The binder covers a largely helical surface of a DinB family protein from the Terrabacteria group, where nonpolar side chains lie among charged ones and adjoining loops extend the site. It is a 71-residue minibinder, and its third helix makes most of the starting contacts. All structures and outcomes here come from computation, and none has been measured.

Target sequence: MDEAGVRTVGDAFKTLFHELHDKLREQVRGLDQGTLNWRPLPKANSIAVLVTHSLGSEREMIRAVRSVASDRDRDSEFKVEAEAADLLGLLDQADRELDEHLAGLTVEDLTQDRPRKDQEPKPGLLWLISLRRCPSGAAPPALPLRRCPSGAAPPALRATSP

Starting binder: MTPTELMDEFEREMRKIAGEAADEFIREVRAMFDSEKLNDLDEKYVKAMLNFLKAYGETEMKLLGFAASLQ

Computed backbone of the complex, before any changes:
């Protein structure tokens, strides 16, 4: 892959990530705060958690591709209660950071292995493509078991992957 | 979309993420949904999660298709 190929990847991926974030904005705008923060059971993750965690995972992924240190507090993502405005602000910040990172992409960023904690190293291009992993830690079967009667609340489900 | 169609799509998207590990969970949600035990908040939650997962999956497919075209 040459420099022209890197610019083509950067431009295309920027467009596609912006489209993704627009779809997420539509979901966030379509839900009231009660629904955004609803947890069907104590172990379940809310939509607000899903958005926050998925963007946190995405941010860590792009920083790993760019060889920039991550300052992520992953555990706090699973405790969030947020208004729509808070989540829309996170999406706007994600777009700005993504624009900067993708504009600075190098051939090495895409072609050389980039490590992520507890995962097999992959070329940066393969990390950028692997979007389903971003929500995976918050989406898995944390939805309710039967609701009644209420007992002691179990810990919130934590992701076993990025 | 009907409630049945919603649950079929939800099952497909959850299986893409969790494989067979999702089976018990999907069975439980279907039983609640079929018995009309899901309240309005639960249904909104399921729809939102489904749409969220689909957005990531669809975007991933576009990224894969673009990367393949670089050959």
């Amino acid at each position: 892959m040459d420099e022209a190929g890197v610019r083509t990847v950067g431009d295309a991926f920027k467009t596609l990530f912006h489209e993704l974030h627009d779809k997420l904005r539509e979901q966030v705008r379509g839900l009231d705060q009660g629904t955004l923060n609803w947890r069907p059971l104590p172990k379940a993750n809310s939509i607000a958690v899903l958005v926050t965690h998925s963007l946190g995972s995405e941010r860590e992924m792009i920083r790993a591709v760019r060889s920039v240190a991550s300052d992520r507090d992953r555990d706090s993502e699973f405790k969030v209660e947020a208004e729509a405005a808070d989540l829309l602000g996170l999406l706007d910040q994600a777009d700005r950071e993504l624009d900067e990172h993708l504009a600075g992409l190098t051939v090495e960023d895409l072609t050389q292995d980039r490590p992520r904690k507890d995962q097999e190293p992959k070329p940066g291009l393969l990390w950028l493509i692997s979007l389903r992993r971003c929500p995976s830690g918050a989406a898995p079967p944390a939805l309710p078991l039967r609701r009644c009667p209420s007992g002691a609340a179990p810990p919130a489900l934590r992701a076993t992957s990025p | 979309m009907t409630p049945t169609e919603l649950m079929d799509e939800f099952e497909r998207e959850m299986r893409k993420i969790a494989g067979e590990a999702a089976d018990e969970f999907i069975r439980e949600v279907r039983a609640m949904f079929d018995s009309e035990k899901l309240n309005d908040l639960d249904e909104k939650y399921v729809k939102a999660m489904l749409n969220f997962l689909k957005a990531y999956g669809e975007t991933e497919m576009k990224l894969l298709g673009f990367a393949a075209s670089l050959q």

Each candidate makes substitutions in the incumbent, the best binder so far, and is compared with it. Substitutions always refer to the binder.

Are D42N, F52H, E60D and K62L together a neutral change for binding? No, they are predicted to be highly detrimental. In the incumbent, F52 nestles against target L24, L50, V51, S54 and P135, D42 hydrogen-bonds to target W38, and E60 and K62 form salt bridges with target R132 and E19. Histidine is more polar than phenylalanine, aspartate has less reach than glutamate, and leucine cannot pair with a charge. Any of these could matter, but the candidate has no reliable bound structure to inspect.

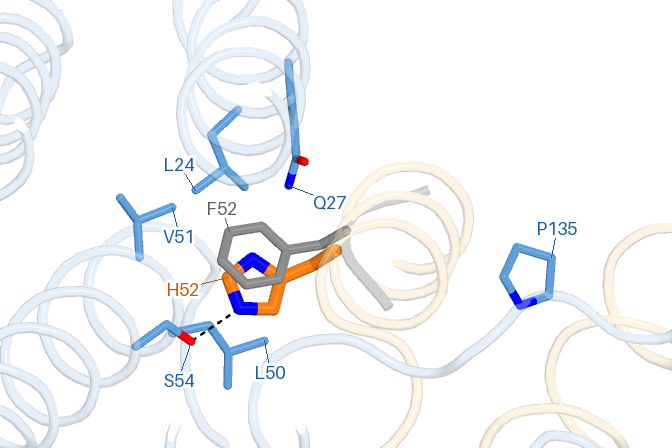
Binder F52H beside target L24, L50, V51, S54 and P135, with the old side chain gray, the new one orange and target residues blue. Each close-up shows one of several predicted models, with close polar atoms joined by dashes; some don't hold up in repeat predictions, and the text doesn't count them.

If the candidate with F10D, N39D, L41I and F52E were made, would it lose grip on the target? Yes, its predicted grip loosens greatly. Again its placement is uncertain. F52E brings a charge to a mostly nonpolar patch, which is usually costly. F10 has no consistent target contact, but replacing it with aspartate could also disturb the binder's own fold.

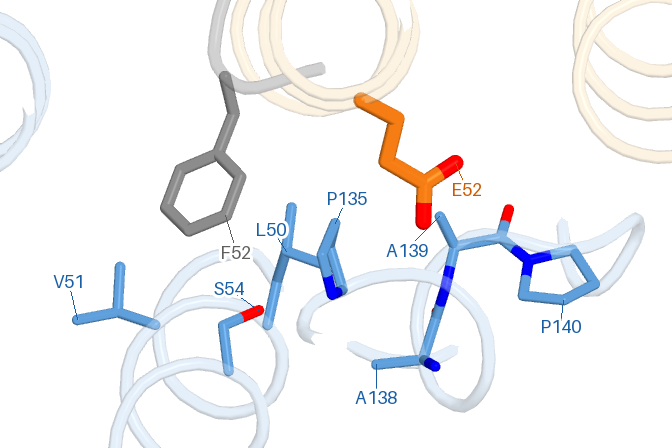
Binder F52E, laid onto the earlier design's pose, near target L50, V51, S54 and P135.

Is the candidate with M14A, N39D, L41D and L63K a stronger or weaker binder than the incumbent? Much weaker, by prediction. L63 lies among target F13, L16, I129 and L131, whereas lysine only grazes L16 and L131, plausibly because its charge suits that greasy site poorly. The binder shifts, positions 14 and 41 lose their contacts, and its Y45 leaves target P40 and S46.

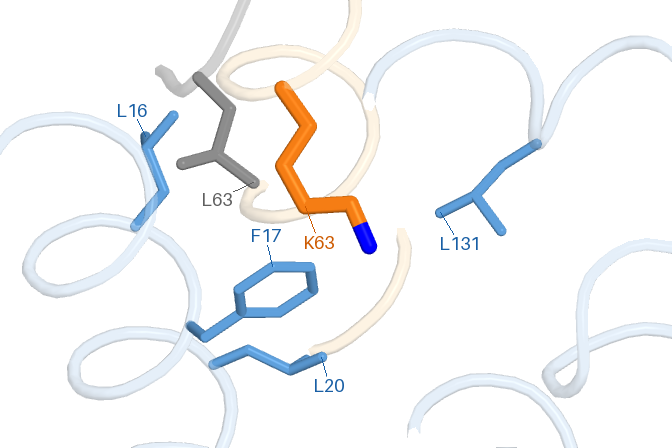
Binder L63K near target L16, F17, L20 and L131, with the old binder laid onto the new pose.

Weaker or stronger: the binder with L41I, Y45L, E60D and K62F? Far weaker in the model, with no dependable binding arrangement. The incumbent's Y45 rests against target W38, P40, S46 and I47 and hydrogen-bonds to the backbone of target N45. Leucine offers neither the ring nor the hydroxyl. The salt bridges at binder positions 60 and 62 are also put at risk, so the cause remains open.

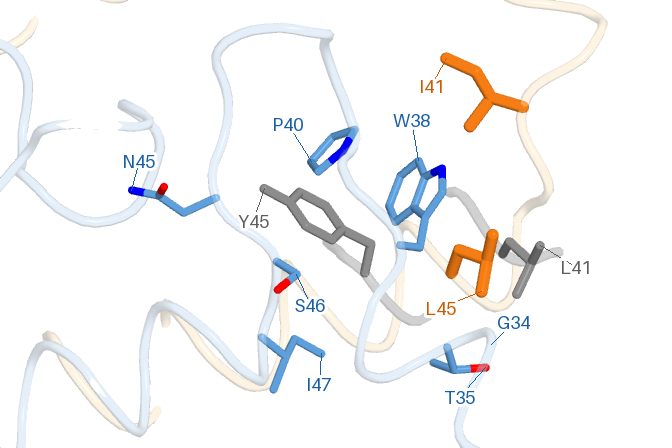
Binder Y45L and L41I beside target T35, W38, P40, N45, S46 and I47.

Do M49L and T59I strengthen binding? Yes, predicted binding strengthens, and this candidate becomes the incumbent. I59 keeps threonine's contacts with target L16, L20 and L131 and also reaches E19. Exchanging a hydroxyl for hydrocarbon among leucines is a plausible gain. L49 only brushes target I47 and L50, but the substitutions arrive together and the binder shifts, so neither earns sole credit.

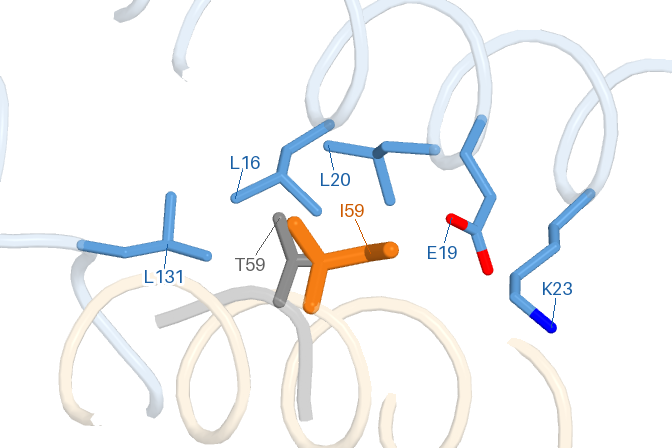
Binder T59I among target L16, E19, L20, K23 and L131.

Is the pair L49A and L53Q neutral for binding? No, it is computed to be detrimental. A49 retains only a faint contact with target I47, and Q53 trades leucine's contact with target P135 for a glancing one with R133. Binder D42 also loses its hydrogen bond to target W38, and binder K44 its salt bridge to target D32. The cost may therefore extend beyond the lost nonpolar surface.

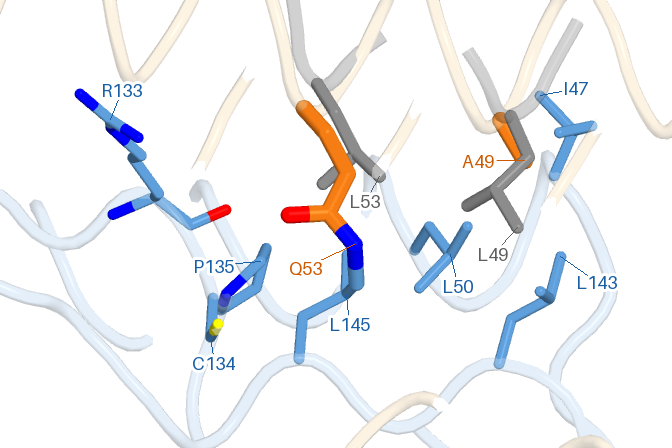
Binder L53Q and L49A near target I47, L50, R133 and P135.

Would a candidate carrying F25Y, A55I, Y56F and K62L lose grip? Yes, its modelled grip loosens. I55 adds contact with target L24, and Y25 meets target P140 in place of P135. However, F56 loses tyrosine's contacts with target L24 and L131, and L62 stays against target L16 while giving up the salt bridge to E19. These losses seem to outweigh the extra packing.

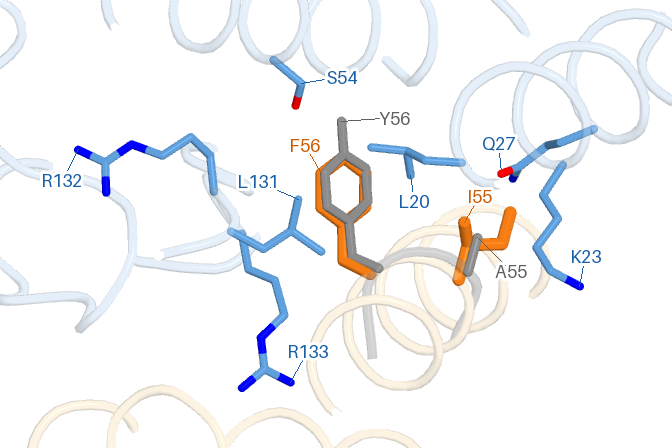
Binder Y56F and A55I near target L20, K23, Q27, S54 and L131.

With F33L and E58Q, is the candidate stronger or weaker than the incumbent? Weaker, the prediction says. The smaller L33 no longer reaches target P40, and Q58 reduces a salt bridge with target K23 to a hydrogen bond. An amide can accept that bond but cannot offset lysine's charge. Either loss could account for the result.

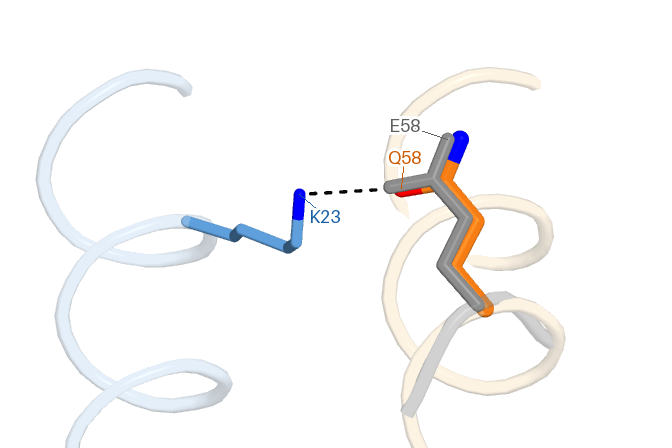
Binder E58Q beside target K23.

Weaker or stronger: the binder with N39F and K62P? Its expected binding is far weaker, and no trustworthy placement emerges. N39 only skims target W38, while K62 lies against target L16 and pairs with E19. Proline removes that charge and lacks the backbone NH a helix needs, so it probably distorts the main binding helix.

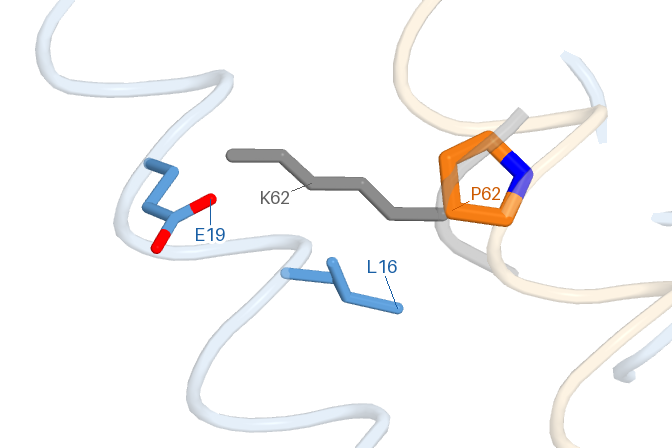
Binder K62P beside target L16 and E19.

Do K37L, D42L, F52L and L53R strengthen binding? Yes, according to the model, and all four pass into the new incumbent. L42 stays against target W38 without aspartate's hydrogen bond. L52 keeps target L24 and exchanges L50, V51 and P135 for I47 and C134, with Q27 also alongside. As the binder shifts, its F25, E28 and M32 gain contacts with target P40, L41 and W38, respectively. This broader coverage may outweigh R53 approaching the like-charged target R133. L37 makes no lasting target contact.

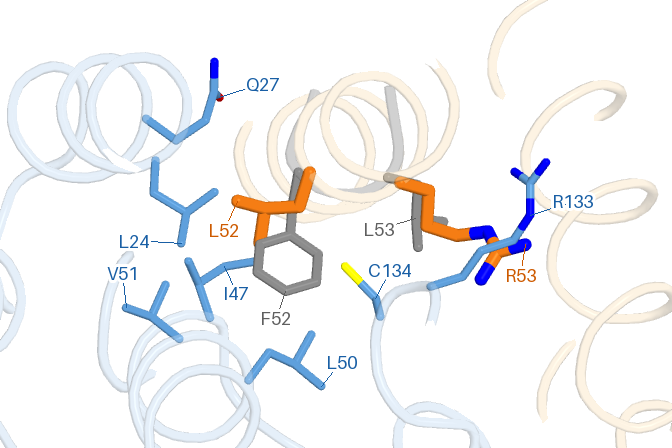
Binder F52L and L53R near target L24, Q27, I47, R133 and C134.

Are T4D and L41D neutral as far as binding goes? Yes, about neutral by prediction, so the incumbent stays. D41 keeps leucine's contact with target W38 and hydrogen-bonds to target T35, but it also comes near the negative target D32. Gain and penalty may cancel. Position 4 stays clear of the target.

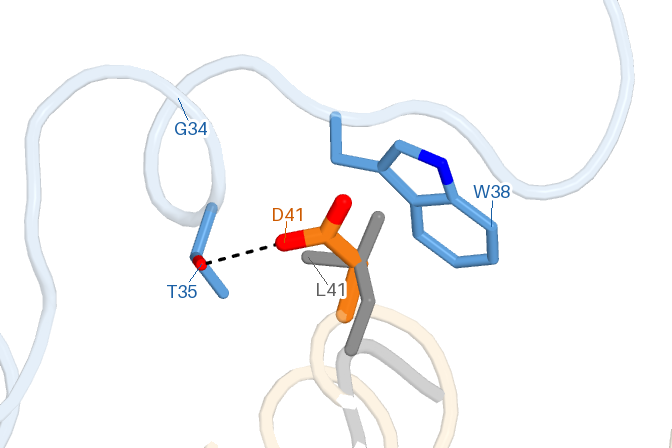
Binder L41D beside target G34, T35 and W38.

If Y45K and G57F were introduced, would the binder lose grip? Yes, its computed grip loosens sharply. K45 meets target T35 and W38 but loses tyrosine's contacts with P40, S46 and I47 and the hydrogen bond to the N45 backbone. The binder moves, and its L41 comes off target T35 and W38. A flexible, charged chain seems a poor replacement for the ring, although F57, which finds no stable target contact, may contribute.

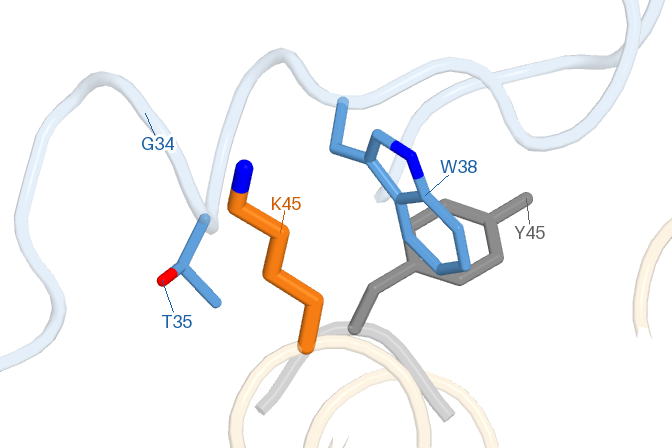
Binder Y45K near target G34, T35 and W38, with the old binder laid onto the new pose.

Is the candidate with V29I, L42W, L49I and L52Y stronger or weaker than the incumbent? It is predicted to be weaker. Y52 hydrogen-bonds to target S54 and the L50 backbone, while I29 and I49 settle against target P40 and I47. Against this, Y52 loses leucine's contacts with target Q27, I47 and C134, and W42 scarcely meets target W38. New hydrogen bonds need not repay the cost of burying a polar group and rearranging the packing.

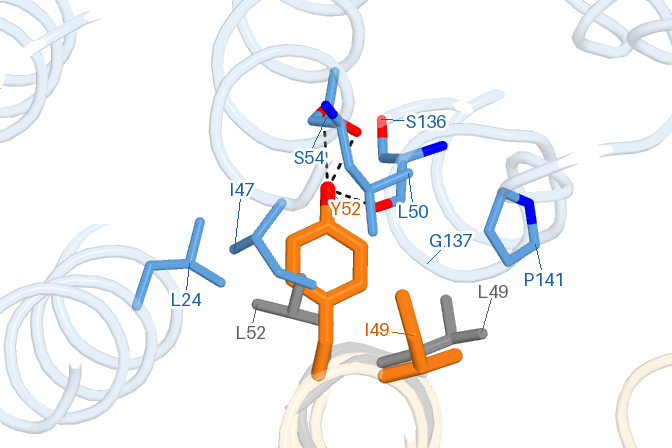
Binder L52Y and L49I near target L24, I47, L50, S54 and G137.

Weaker or stronger: the binder with A18G and L41D? Stronger in the model, and both substitutions are carried forward. D41 again hydrogen-bonds to target T35 and lies against W38, near D32. The binder shifts, bringing its L49 against target P141. G18 has no regular target contact, but glycine could let its loop adjust. Since L41D is about neutral when paired with T4D, the gain cannot simply be assigned to aspartate.

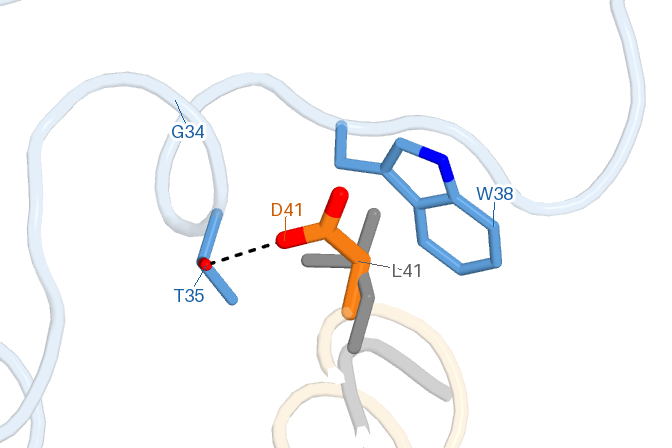
Binder L41D next to target G34, T35 and W38.

Do A21D and Y56L strengthen binding? No, predicted binding stays about the same, and the incumbent is kept. L56 holds on to target L20 and L131 but loses L24, and D21 drops a faint contact with target L143. After a shift, binder L52 gains target L50 while binder L49 loses target P141. An aromatic ring thus appears dispensable at position 56 in this setting.

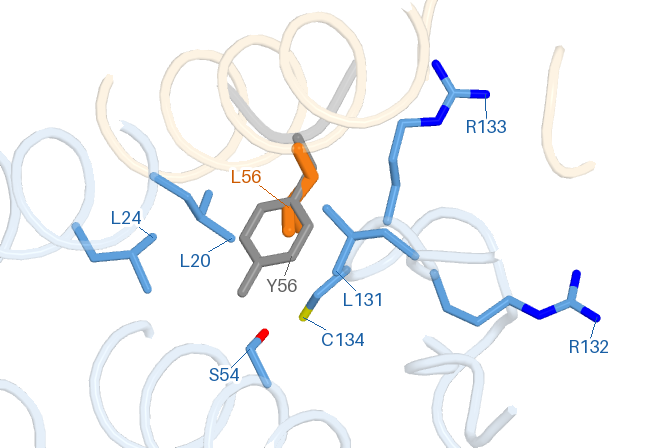
Binder Y56L near target L20, L24, S54 and L131.

Is the combination of L49A and L52W neutral? No, its computed effect on binding is detrimental. W52 reaches target L50 and V51 and hydrogen-bonds to S54, but gives up I47, and A49 loses target P141. The large ring may force a less favorable fit as the binder shifts. L49A now features in two weaker candidates, though never alone.

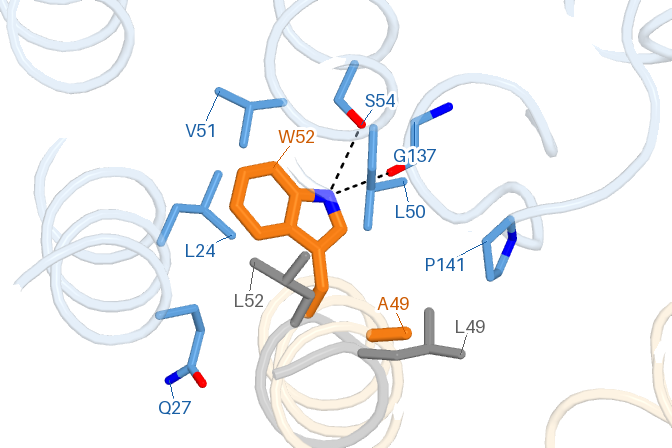
Binder L52W and L49A near target L24, Q27, L50, S54 and P141.

Would the candidate with I17E and F25S lose grip? Yes, its predicted grip is far looser. F25 spans target P40, L41 and P141, whereas the small, polar serine meets only L143. The binder shifts and its L49 leaves target P141. Losing the ring is a likely cause, but E17, which just skirts target A139, might also unsettle the binder's fold.

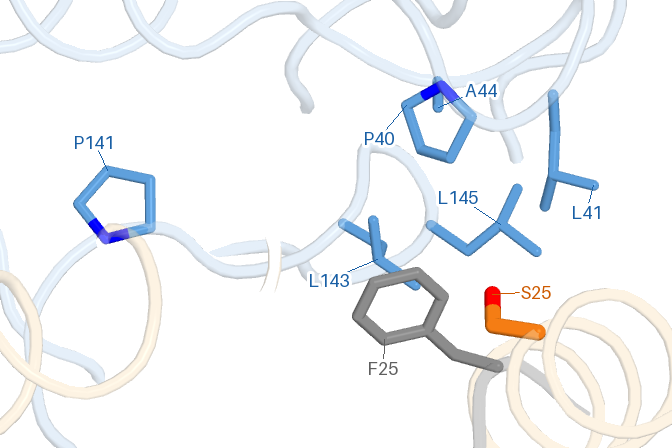
Binder F25S near target P40, L41, P141 and L143.

With D8E, D41E, L42D and R53A, is the candidate stronger or weaker than the incumbent? Much weaker, as modelled. E41 reproduces aspartate's contacts, D42 swaps packing for a hydrogen bond with target W38, and positions 8 and 53 remain out of steady contact. These local changes do little to explain so large a drop. The accompanying shift may matter more, as binder F25 and M32 leave target P40 and binder L49 leaves target P141.

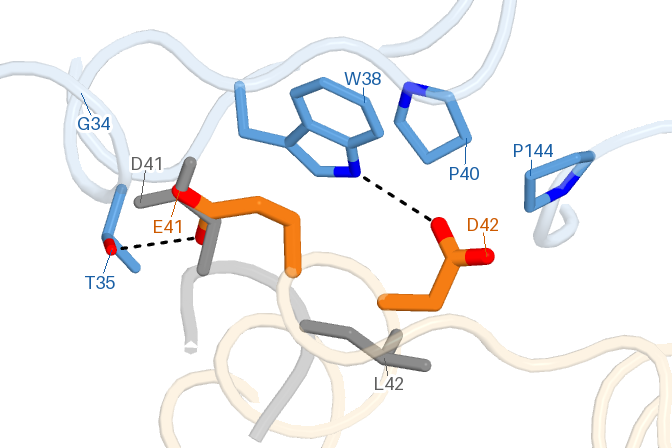
Binder D41E and L42D near target G34, T35, W38 and P40.

Weaker or stronger: the binder with Y45L, R53M, A55I and L70M? Weaker, by prediction. I55 adds target Q27, M70 adds target L125, and M53 grazes target P135. L45 keeps target W38, P40 and I47 but loses S46 and the hydrogen bond to the N45 backbone. The binder shifts, and its D41 loses the bond to target T35. The missing hydrogen bonds may outweigh the added contacts.

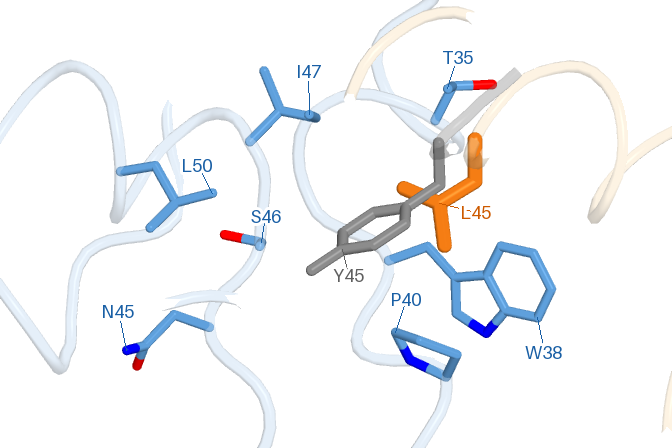
Binder Y45L beside target W38, P40, N45, S46 and I47.

The best design overall is the incumbent formed by A18G and L41D, which also carries M49L, T59I, K37L, D42L, F52L and L53R. It is predicted to bind far better than the starting binder, with a confidently modelled interface.

Final binder: MTPTELMDEFEREMRKIGGEAADEFIREVRAMFDSELLNDDLEKYVKALLNLRKAYGEIEMKLLGFAASLQ

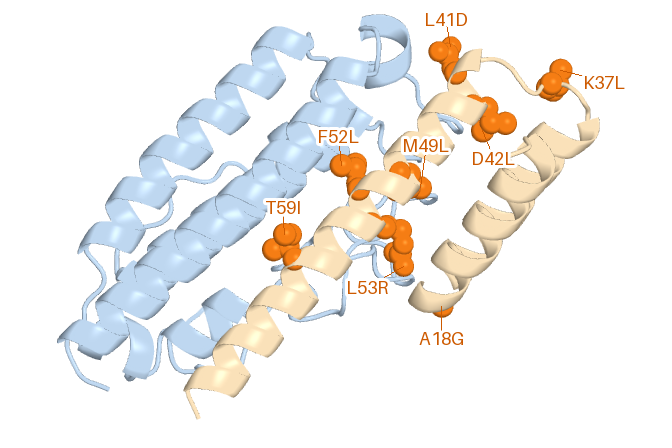
The whole final complex, with the target pale blue, the binder pale orange and side chains that differ from the start as orange spheres.

For this target, the predictions favor a long helix with a nonpolar face: L52 against target L24, Q27 and I47, tyrosine or leucine at 56 against target L20 and L131, and I59 and L63 around target L16 and L131. Binder F66, never varied, extends that face to target V9 and F13. Along its edges, they favor keeping binder E58, E60 and K62 paired with target K23, R132 and E19, respectively.

At the target's loops, the favored binder residues are Y45, with both its ring and its hydrogen bond to the target N45 backbone, L42 against target W38, F25 across target P40, L41 and P141, and L49 against target P141. Binder position 41 accepts leucine or aspartate.

The predictions argue against charge at binder positions 52 and 63, lysine or leucine at 45, proline within the binding helix, and small side chains at 25 and 49. Tyrosine and tryptophan at 52 are also disfavored despite their added hydrogen bonds. Because every candidate combines substitutions, these preferences remain inferences about individual positions.